Designing a minibinder for a HIT family hydrolase

The target is a HIT family hydrolase, diadenosine tetraphosphate hydrolase, from Corynebacterium kutscheri.

Target sequence: MIIMSSVFSKIIAGELPGRFVYQDDQVVAFLTIEPLVYGHVLVVPVAEVDRWTDLSADQWAHLNSVAQRIGQAIIKAFNAPRCGYVIAGFDVAHTHIHLFPTSKMSDYDFSRAMAIDDTDPELMDDAAQRIRTALEKIS

Starting binder sequence: EERASITIRAREEGGERVIDVEIRGIKNREEVEAMTALGRSLLREAGVTDPEELERYERMILMEAKYELEEYRRRR

A model of the two together, with the target as the first chain:
């Protein structure tokens, strides 16, 4: 078997940067660098497990407890009617949940994600701060 | 100014093969693509021959190169 450390594990270890919105000893969350919309978060277990179906029941439960809280924060921060929830997993072999503010089905078209060059770093920083602020208000 | 580069090192640990990837000096989209293509080639030379594994690791290299580009952009 071949083991190659994921980019998310490198972000968790501080070897690569991230715009974090949440962190505990089992789960981190940070903005994706190619967002569908400003406020597009990845919720990631610290454990480097490729497929979400291979997580333990306890890992899965905590991951989703955190995702639910962040989803509430996203709705509040962006005044969105819904928060999208998607697990795909083809680009990085490390379980991650996509959360993003959404109002219609076409928001789920990943081919429309912004390329890195098309994002505004100030809007990315602002989005992360809005989510962090909203999370502080959710106990 | 550092030139774009990718290094792949393979070693054995506990009966498993570990591949470490380091990407440096990415400044634009063209270098992301170039380093990803070179990385795929280096993985094959390191003995990654299964097509599905090769595709998966190539995608991981691509994503890491993208994060290197994002780091460069944040510093500008």
């Amino acid at each position: 078997m071949i083991i190659m450390s994921s980019v998310f594990s490198k972000i968790i270890a501080g070897e690569l940067p991230g715009r974090f919105v949440y962190q505990d000893d089992q789960v981190v969350a940070f903005l994706t660098i190619e967002p569908l919309v400003y406020g597009h978060v990845l919720v990631v277990p610290v454990a480097e497990v490729d497929r979400w179906t291979d997580l333990s029941a306890d890992q899965w439960a905590h991951l989703n407890s955190v995702a639910q809280r962040i989803g509430q924060a996203i709705i509040k921060a962006f005044n969105a009617p819904r928060c999208g929830y998607v697990i795909a997993g083809f680009d990085v072999a490390h379980t991650h949940i996509h959360l993003f503010p959404t109002s219609k089905m076409s928001d789920y078209d990943f081919s429309r994600a912004m390329a890195i060059d098309d994002t505004d770093p100030e809007l990315m920083d602002d989005a992360a701060q809005r989510i962090r602020t909203a999370l502080e208000k959710i106990s | 100014e550092e030139r774009a580069s990718i290094t792949i090192r393979a070693r054995e640990e506990g009966g498993e093969r570990v591949i470490d990837v380091e990407i440096r000096g990415i400044k634009n989209r063209e270098e992301v693509e170039a380093m990803t293509a070179l990385g795929r080639s280096l993985l094959r030379e390191a003995g990654v021959t299964d097509p599905e594994e090769l595709e998966r690791y190539e995608r991981m290299i691509l994503m890491e190169a993208k994060y290197e580009l994002e780091e460069y952009r944040r510093r500008r």

Every structure and every effect on binding described here is a computed prediction rather than a measurement.

1. What happens when the binder takes I19V in its second strand and R29I in its first helix? Prediction: affinity stays about level, and the starting design remains the baseline. The smaller V19 still touches target I2 and keeps its backbone hydrogen bond to target I3. I29 gives up arginine's salt bridge with target D117, while binder R74 finds one with target D125 and binder E64 and E68 reach target L16. These gains may offset the loss.

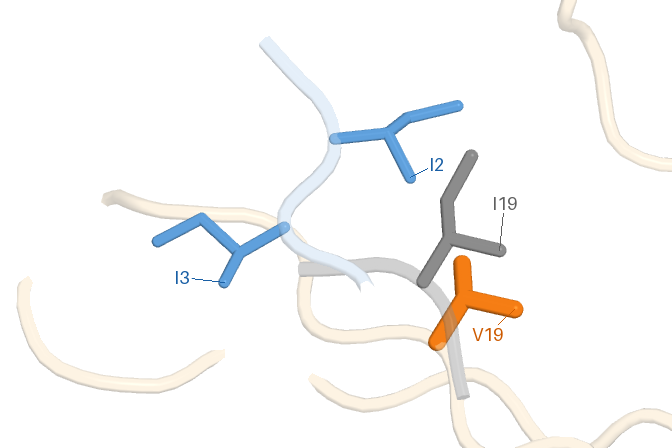
I19V beside target I2 and I3, with the old side chain gray, the new one orange and target residues blue. Throughout, dashed lines are the polar contacts of just the one model drawn; the text follows the consensus of the predictions, so the two can differ.

2. Does R17K, in the binder's second strand, make a difference? Prediction: the variant ranks about the same, so the baseline stands. Lysine keeps the positive charge, the contact with target I2 and the backbone hydrogen bonds to target M1 and I3. Pairing between strands uses main-chain atoms, which probably explains the tolerance.

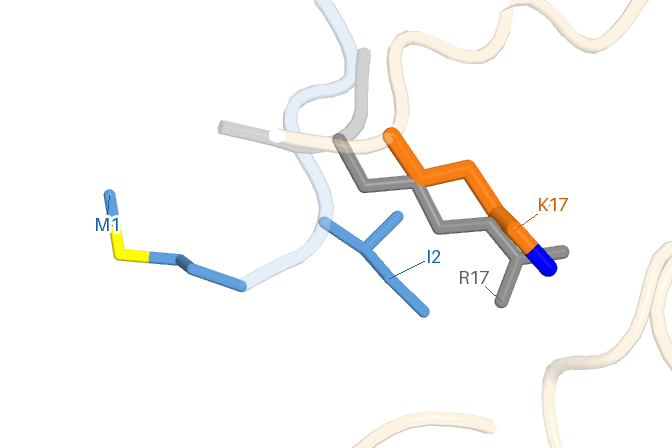
R17K with target M1 and I2.

3. How does the binder fare with Y57L and L69F, both in its second helix? Prediction: it is expected to be a stronger binder and becomes the baseline. L57 still lies against target I2 and M4 but cannot make tyrosine's hydrogen bond to the I2 backbone, which binder E53 and R56 now engage instead. The broader ring of F69 covers target D117 as well as I116. Either rearrangement could be responsible, since the mutations arrive together.

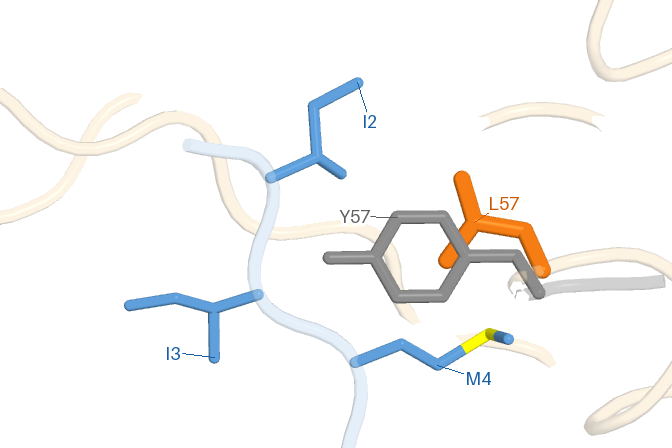
Y57L with target I2, I3 and M4.

4. What follows from R29E in the binder's first helix, combined with the reversal L57Y? Prediction: affinity falls, and neither mutation is kept. E29 puts a negative charge near target D117, where arginine made a salt bridge. Y57 recovers its hydrogen bond to the target I2 backbone, while binder E53 and R56 lose theirs. Charge repulsion is a plausible cause, but the returning tyrosine may contribute.

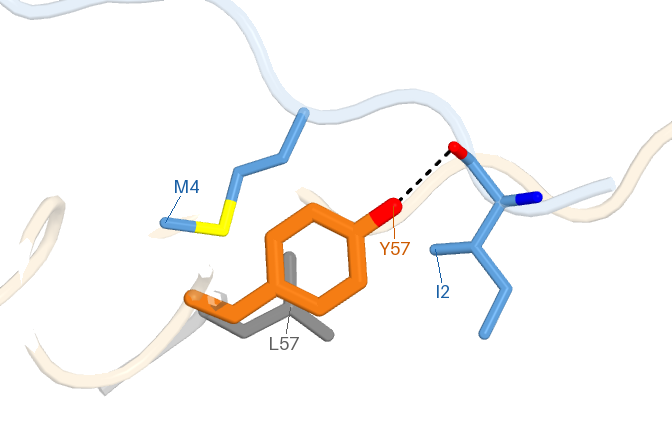
L57Y with target I2 and M4.

5. Does E2P, in a loop at the binder's N-terminus, matter? Prediction: binding is essentially unchanged, and the baseline stays. Proline restricts the backbone, but neither it nor glutamate has a lasting contact with the target here. Elsewhere, binder E53 no longer rests against target I2, with little apparent consequence.

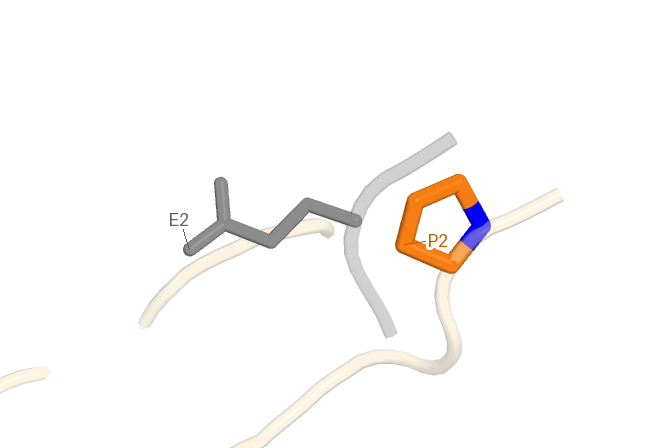
E2P, with no target residue near enough to be drawn.

6. What does M60E do in the binder's second helix? Prediction: it is expected to help, and it joins the baseline. Methionine touched only target M4 in the previous baseline. Glutamate touches M4, S6 and V92 and hydrogen-bonds to the backbone of target V7 and A93. A carboxylate is a good acceptor for backbone NH groups, so it probably anchors these separate stretches of the target, outweighing the hydrogen bonds that binder E53 and R56 lose to target I2.

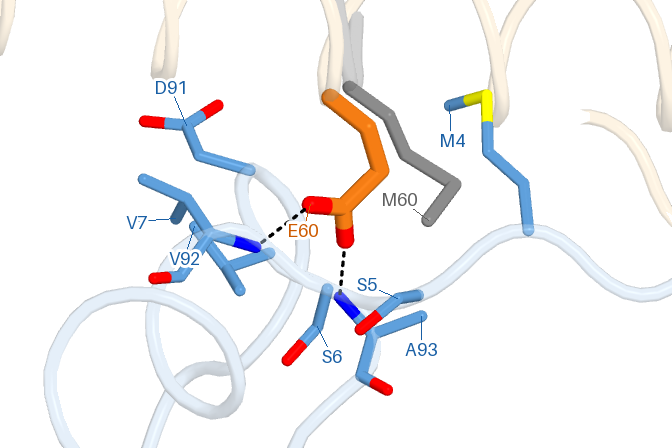
M60E among target M4, S5, S6, V7, D91, V92 and A93.

7. How do V21M in the binder's second strand, R29Y in its first helix and E70L in its second helix work together? Prediction: the variant ranks lower and is dropped. M21 keeps the contact with target M4 but loses valine's backbone hydrogen bond to target K10. Y29 meets target I116 in place of salt bridges with D117 and D118. L70 still touches target I33 and I116 but cannot pair with R19. Each mutation removes a polar interaction, so any of them may account for the decline.

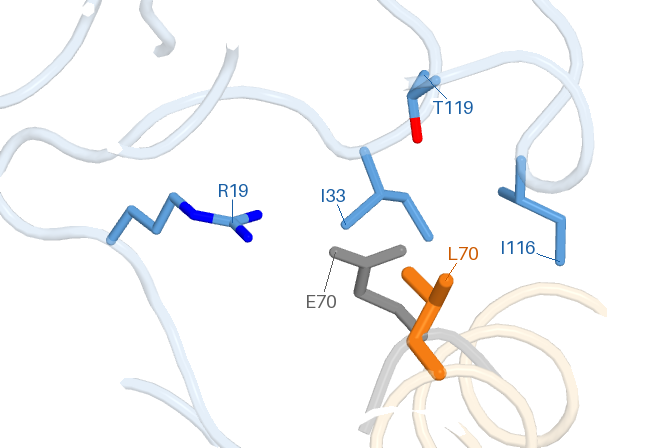
E70L with target R19, I33, I116 and T119.

8. What comes of pairing R17F in the binder's second strand with E60L in its second helix? Prediction: affinity falls sharply, and the baseline is retained. F17 preserves arginine's contacts with target M1, I2 and I3. L60 still touches target M4 and S6, but loses V92 and the hydrogen bonds to the V7 and A93 backbone. This makes E60L the likelier cause, although it is not tested alone.

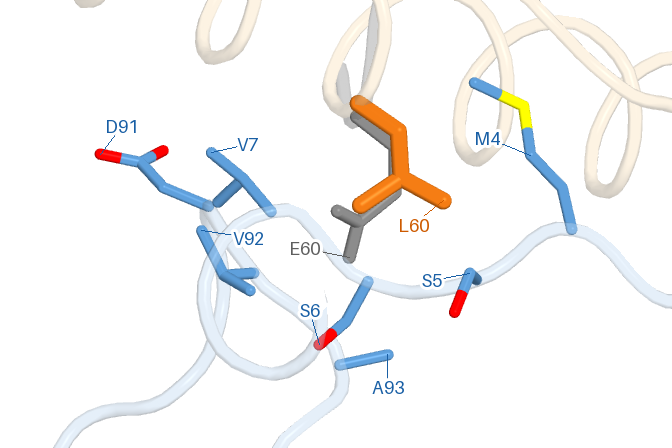
E60L among target M4, S5, S6, V7, D91, V92 and A93.

9. What is the effect of E16T in the binder's second strand? Prediction: it is expected neither to help nor to hurt, and it is not adopted. Threonine, a residue well suited to strands, sits against target M1 and I3 just as glutamate does. These nonpolar neighbors seem to have no need for a negative charge.

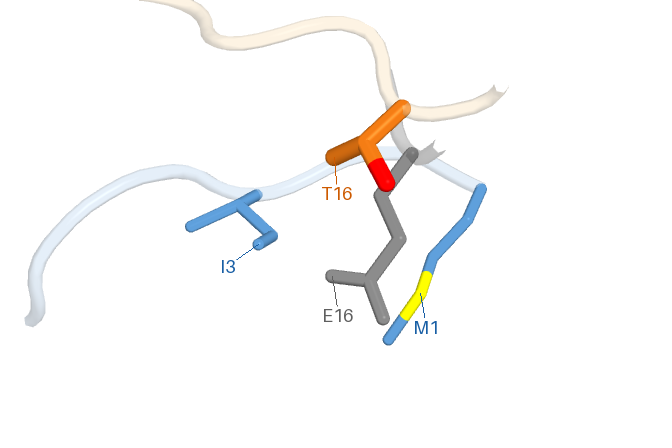
E16T with target M1 and I3.

10. Where does the binder stand with I19Y in its second strand and E64I and Y67W in its second helix? Prediction: it ranks about level with the baseline, which stays. Y19 keeps its hold on target I2 and I3 but loses M4. I64 gives up the salt bridge with target K10 and the contact with L16, and now lies against V7 and K10. The larger W67 keeps target V7, I11 and I33, exchanging L16 for F30. New nonpolar contacts may balance the losses.

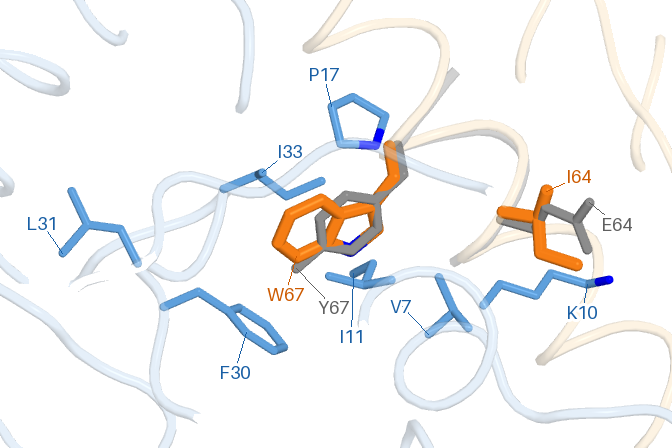
Y67W and E64I with target V7, K10, I11, P17, F30, L31 and I33.

11. What do E64D and E70K do in the binder's second helix? Prediction: the variant is expected to be a much weaker binder and is set aside. The shorter D64 keeps the salt bridge with target K10 but loses its packing against K10 and L16. K70 forfeits the salt bridge with target R19 and hydrogen-bonds to target T119 and the I116 backbone, while binder R73 loses its hydrogen bonds to T119. Lysine may be displacing its neighbor, though the damage could come from either mutation.

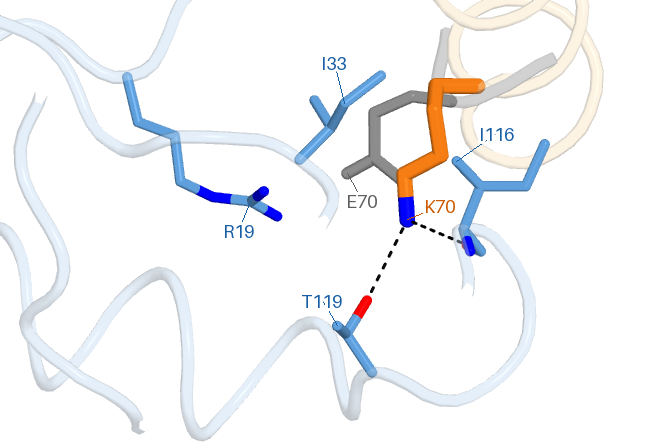
E70K with target R19, I33, I116 and T119.

12. How does the binder respond to V48Q in a loop and Y67E in its second helix? Prediction: the pair greatly diminishes binding and is not kept. Q48 touches target I2 as valine did. E67 loses target V7 and places a charge against I11, L16 and I33, where an aromatic ring used to sit. Shielding a carboxylate from water among nonpolar side chains is costly, so Y67E is the main suspect, though V48Q may share the blame.

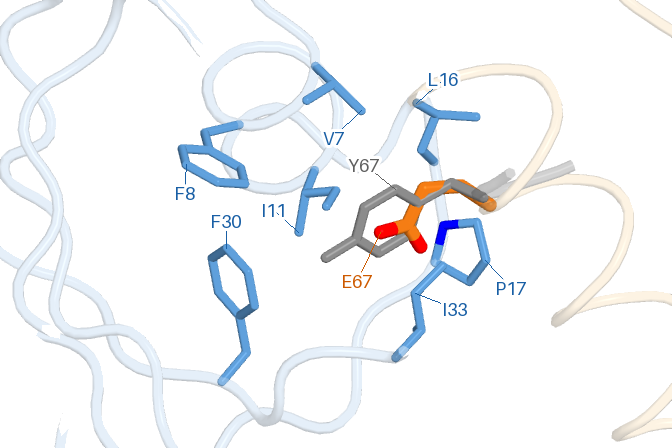
Y67E among target V7, F8, I11, L16, P17, F30 and I33.

13. What about V18W in the binder's second strand, with E64W and F69H in its second helix? Prediction: they are expected to hurt, so the baseline holds. W18 rests on target I3, which valine only grazed. W64 stays against target K10 and L16 without the salt bridge. H69 keeps target I116 and hydrogen-bonds to D117, whose salt bridge passes from binder R29 to R73. With gains and losses so mixed, the contacts do not single out a cause.

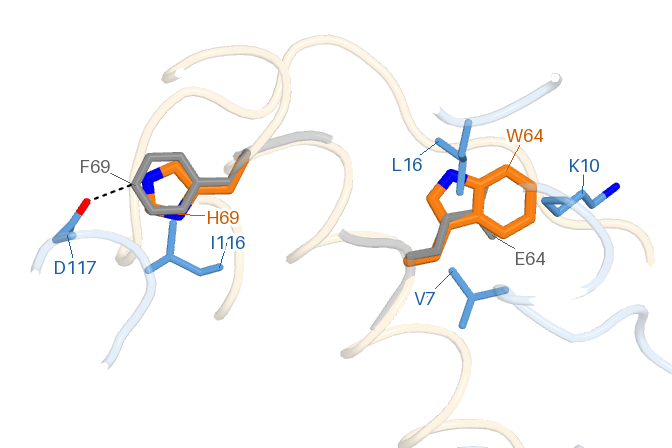
E64W and F69H with target V7, K10, L16, I116 and D117.

14. Does V18I, in the binder's second strand, change the picture? Prediction: affinity hardly moves, and valine is retained. Isoleucine is slightly larger but, like valine, only brushes target I3. The extra carbon appears to find nothing more to cover.

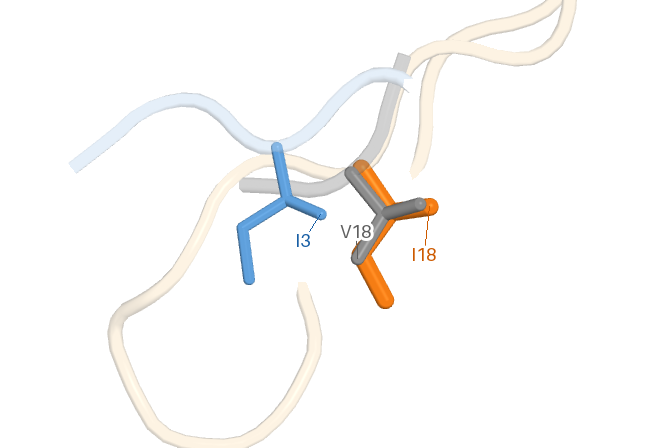
V18I beside target I3.

15. What results from E16T and I19L in the binder's second strand, plus R76Q at its C-terminus? Prediction: affinity rises, and all three enter the baseline. T16 still touches target M1 and I3. L19 keeps isoleucine's contacts with target I2 and M4 and its backbone bond to I3. Position 76 stays clear of the target. The contacts do not explain the gain. Since E16T alone was neutral in variant 9, it presumably involves I19L, R76Q or the combination.

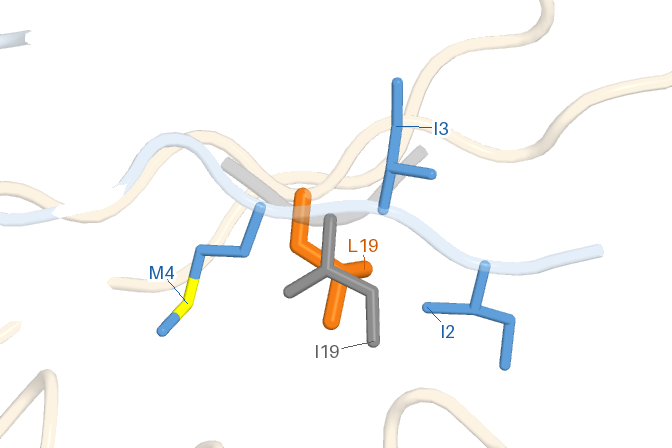
I19L with target I2, I3 and M4.

16. How do the neighboring mutations E60R and I61K play out in the binder's second helix? Prediction: the variant ranks far lower and is discarded. No reliable bound arrangement emerges, so the new contacts are unknown. Arginine cannot accept hydrogen bonds as E60 does at the backbone of target V7 and A93, and lysine adds another positive charge where I61 only skimmed target M4. Either change might unsettle the interface.

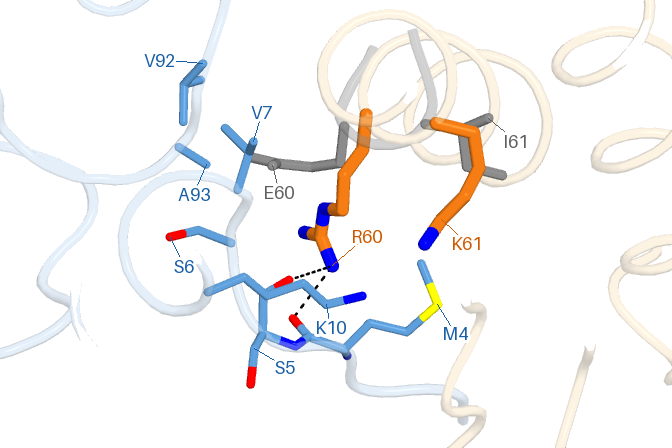
E60R and I61K with target M4, S5, S6, V7, K10, V92 and A93.

17. What does T16S do to the binder's second strand? Prediction: binding is about the same, and threonine stays. Serine lacks a methyl group but still meets target M1 and I3, although binder R17 slips off target I2. Glutamate, threonine and serine all make the same contacts, suggesting that this position is undemanding.

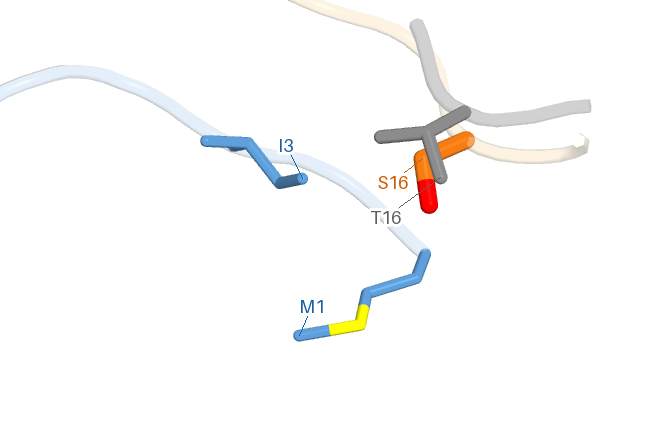
T16S with target M1 and I3.

18. What happens with E60W, E64H and E68D, all in the binder's second helix? Prediction: the variant ranks roughly even, leaving the baseline in place. W60 keeps target M4 and hydrogen-bonds to the S5 backbone instead of V7 and A93. H64 swaps the salt bridge with target K10 for a hydrogen bond and trades L16 for V7. D68 loses a faint contact with target L16, and the binder's strand loses its backbone bonds to target I3. The new interactions may compensate, so E60 is evidently replaceable in some settings.

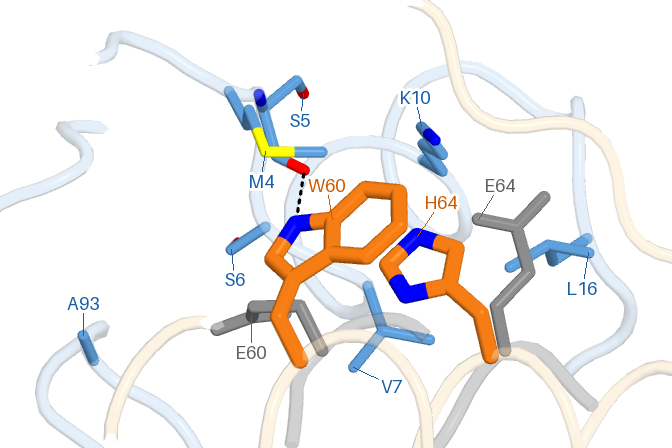
E60W and E64H with target M4, S5, S6, V7, K10, L16 and A93.

19. What is the effect of E64M in the binder's second helix? Prediction: it boosts binding and becomes part of the baseline. Methionine gives up the salt bridge with target K10 but keeps the packing against K10 and L16 and adds V7. Isoleucine and histidine reached V7 but lost L16, while tryptophan kept L16 and missed V7, all alongside other mutations. A flexible nonpolar chain that spans the whole patch seems to be worth more than the charge pair.

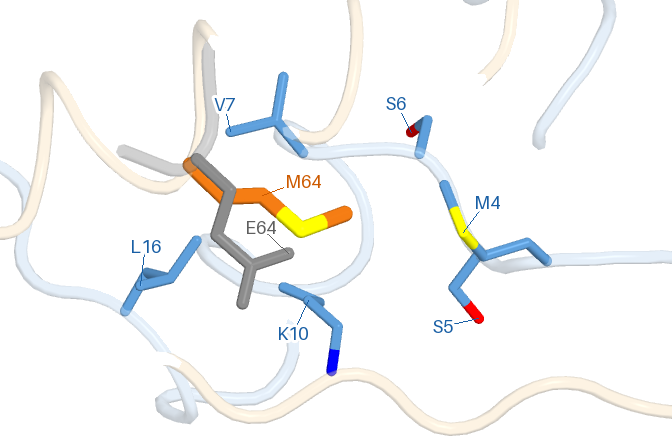
E64M with target M4, S5, S6, V7, K10 and L16.

The best design is variant 19, which carries E16T, I19L, Y57L, M60E, E64M, L69F and R76Q. It is expected to be a much stronger binder than the starting design, and its interface is predicted with confidence.

Final binder sequence: EERASITIRAREEGGTRVLDVEIRGIKNREEVEAMTALGRSLLREAGVTDPEELERLEREILMMAKYEFEEYRRRQ

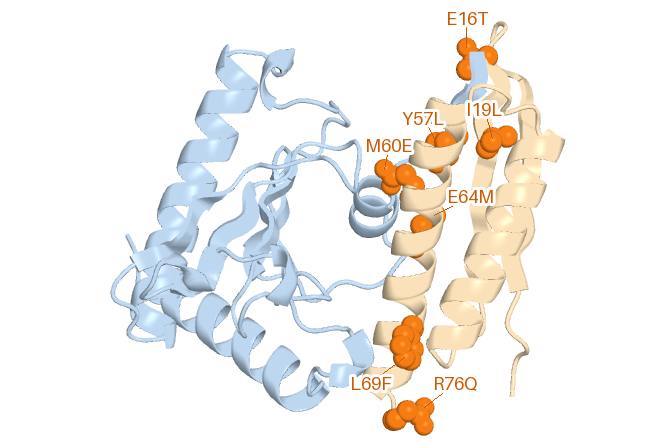
The final complex, with the target pale blue, the binder pale orange and side chains that differ from the start as orange spheres.

What does this target want from a binder? The predictions favor a strand that pairs with the target's N-terminal strand, together with a helix that matches nonpolar and charged patches in turn. Binder positions 17 and 19 supply the backbone pairing with target M1 and I3, and several side chains are tolerated along this strand. Binder L19, V21 and L57 gather around target M4.

On the helix, the clearest preferences, each tested alone, are glutamate at binder position 60, bonding to the backbone of target V7 and A93, and methionine at 64, spanning target V7, K10 and L16. Position 67 appears to suit an aromatic ring against target V7, I11 and I33, and the favored design has F69 against target I116 and D117. Around these, it keeps binder E70 paired with target R19, K66 with target E34 and R29 with target D117, while binder R73 hydrogen-bonds to target I116 and T119.

The predictions argue against leucine or arginine at binder position 60, a negative charge at 67 or 29, and giving up glutamate at 70. Each of those warnings comes from variants with several mutations, so it is less certain than the preferences for E60 and M64.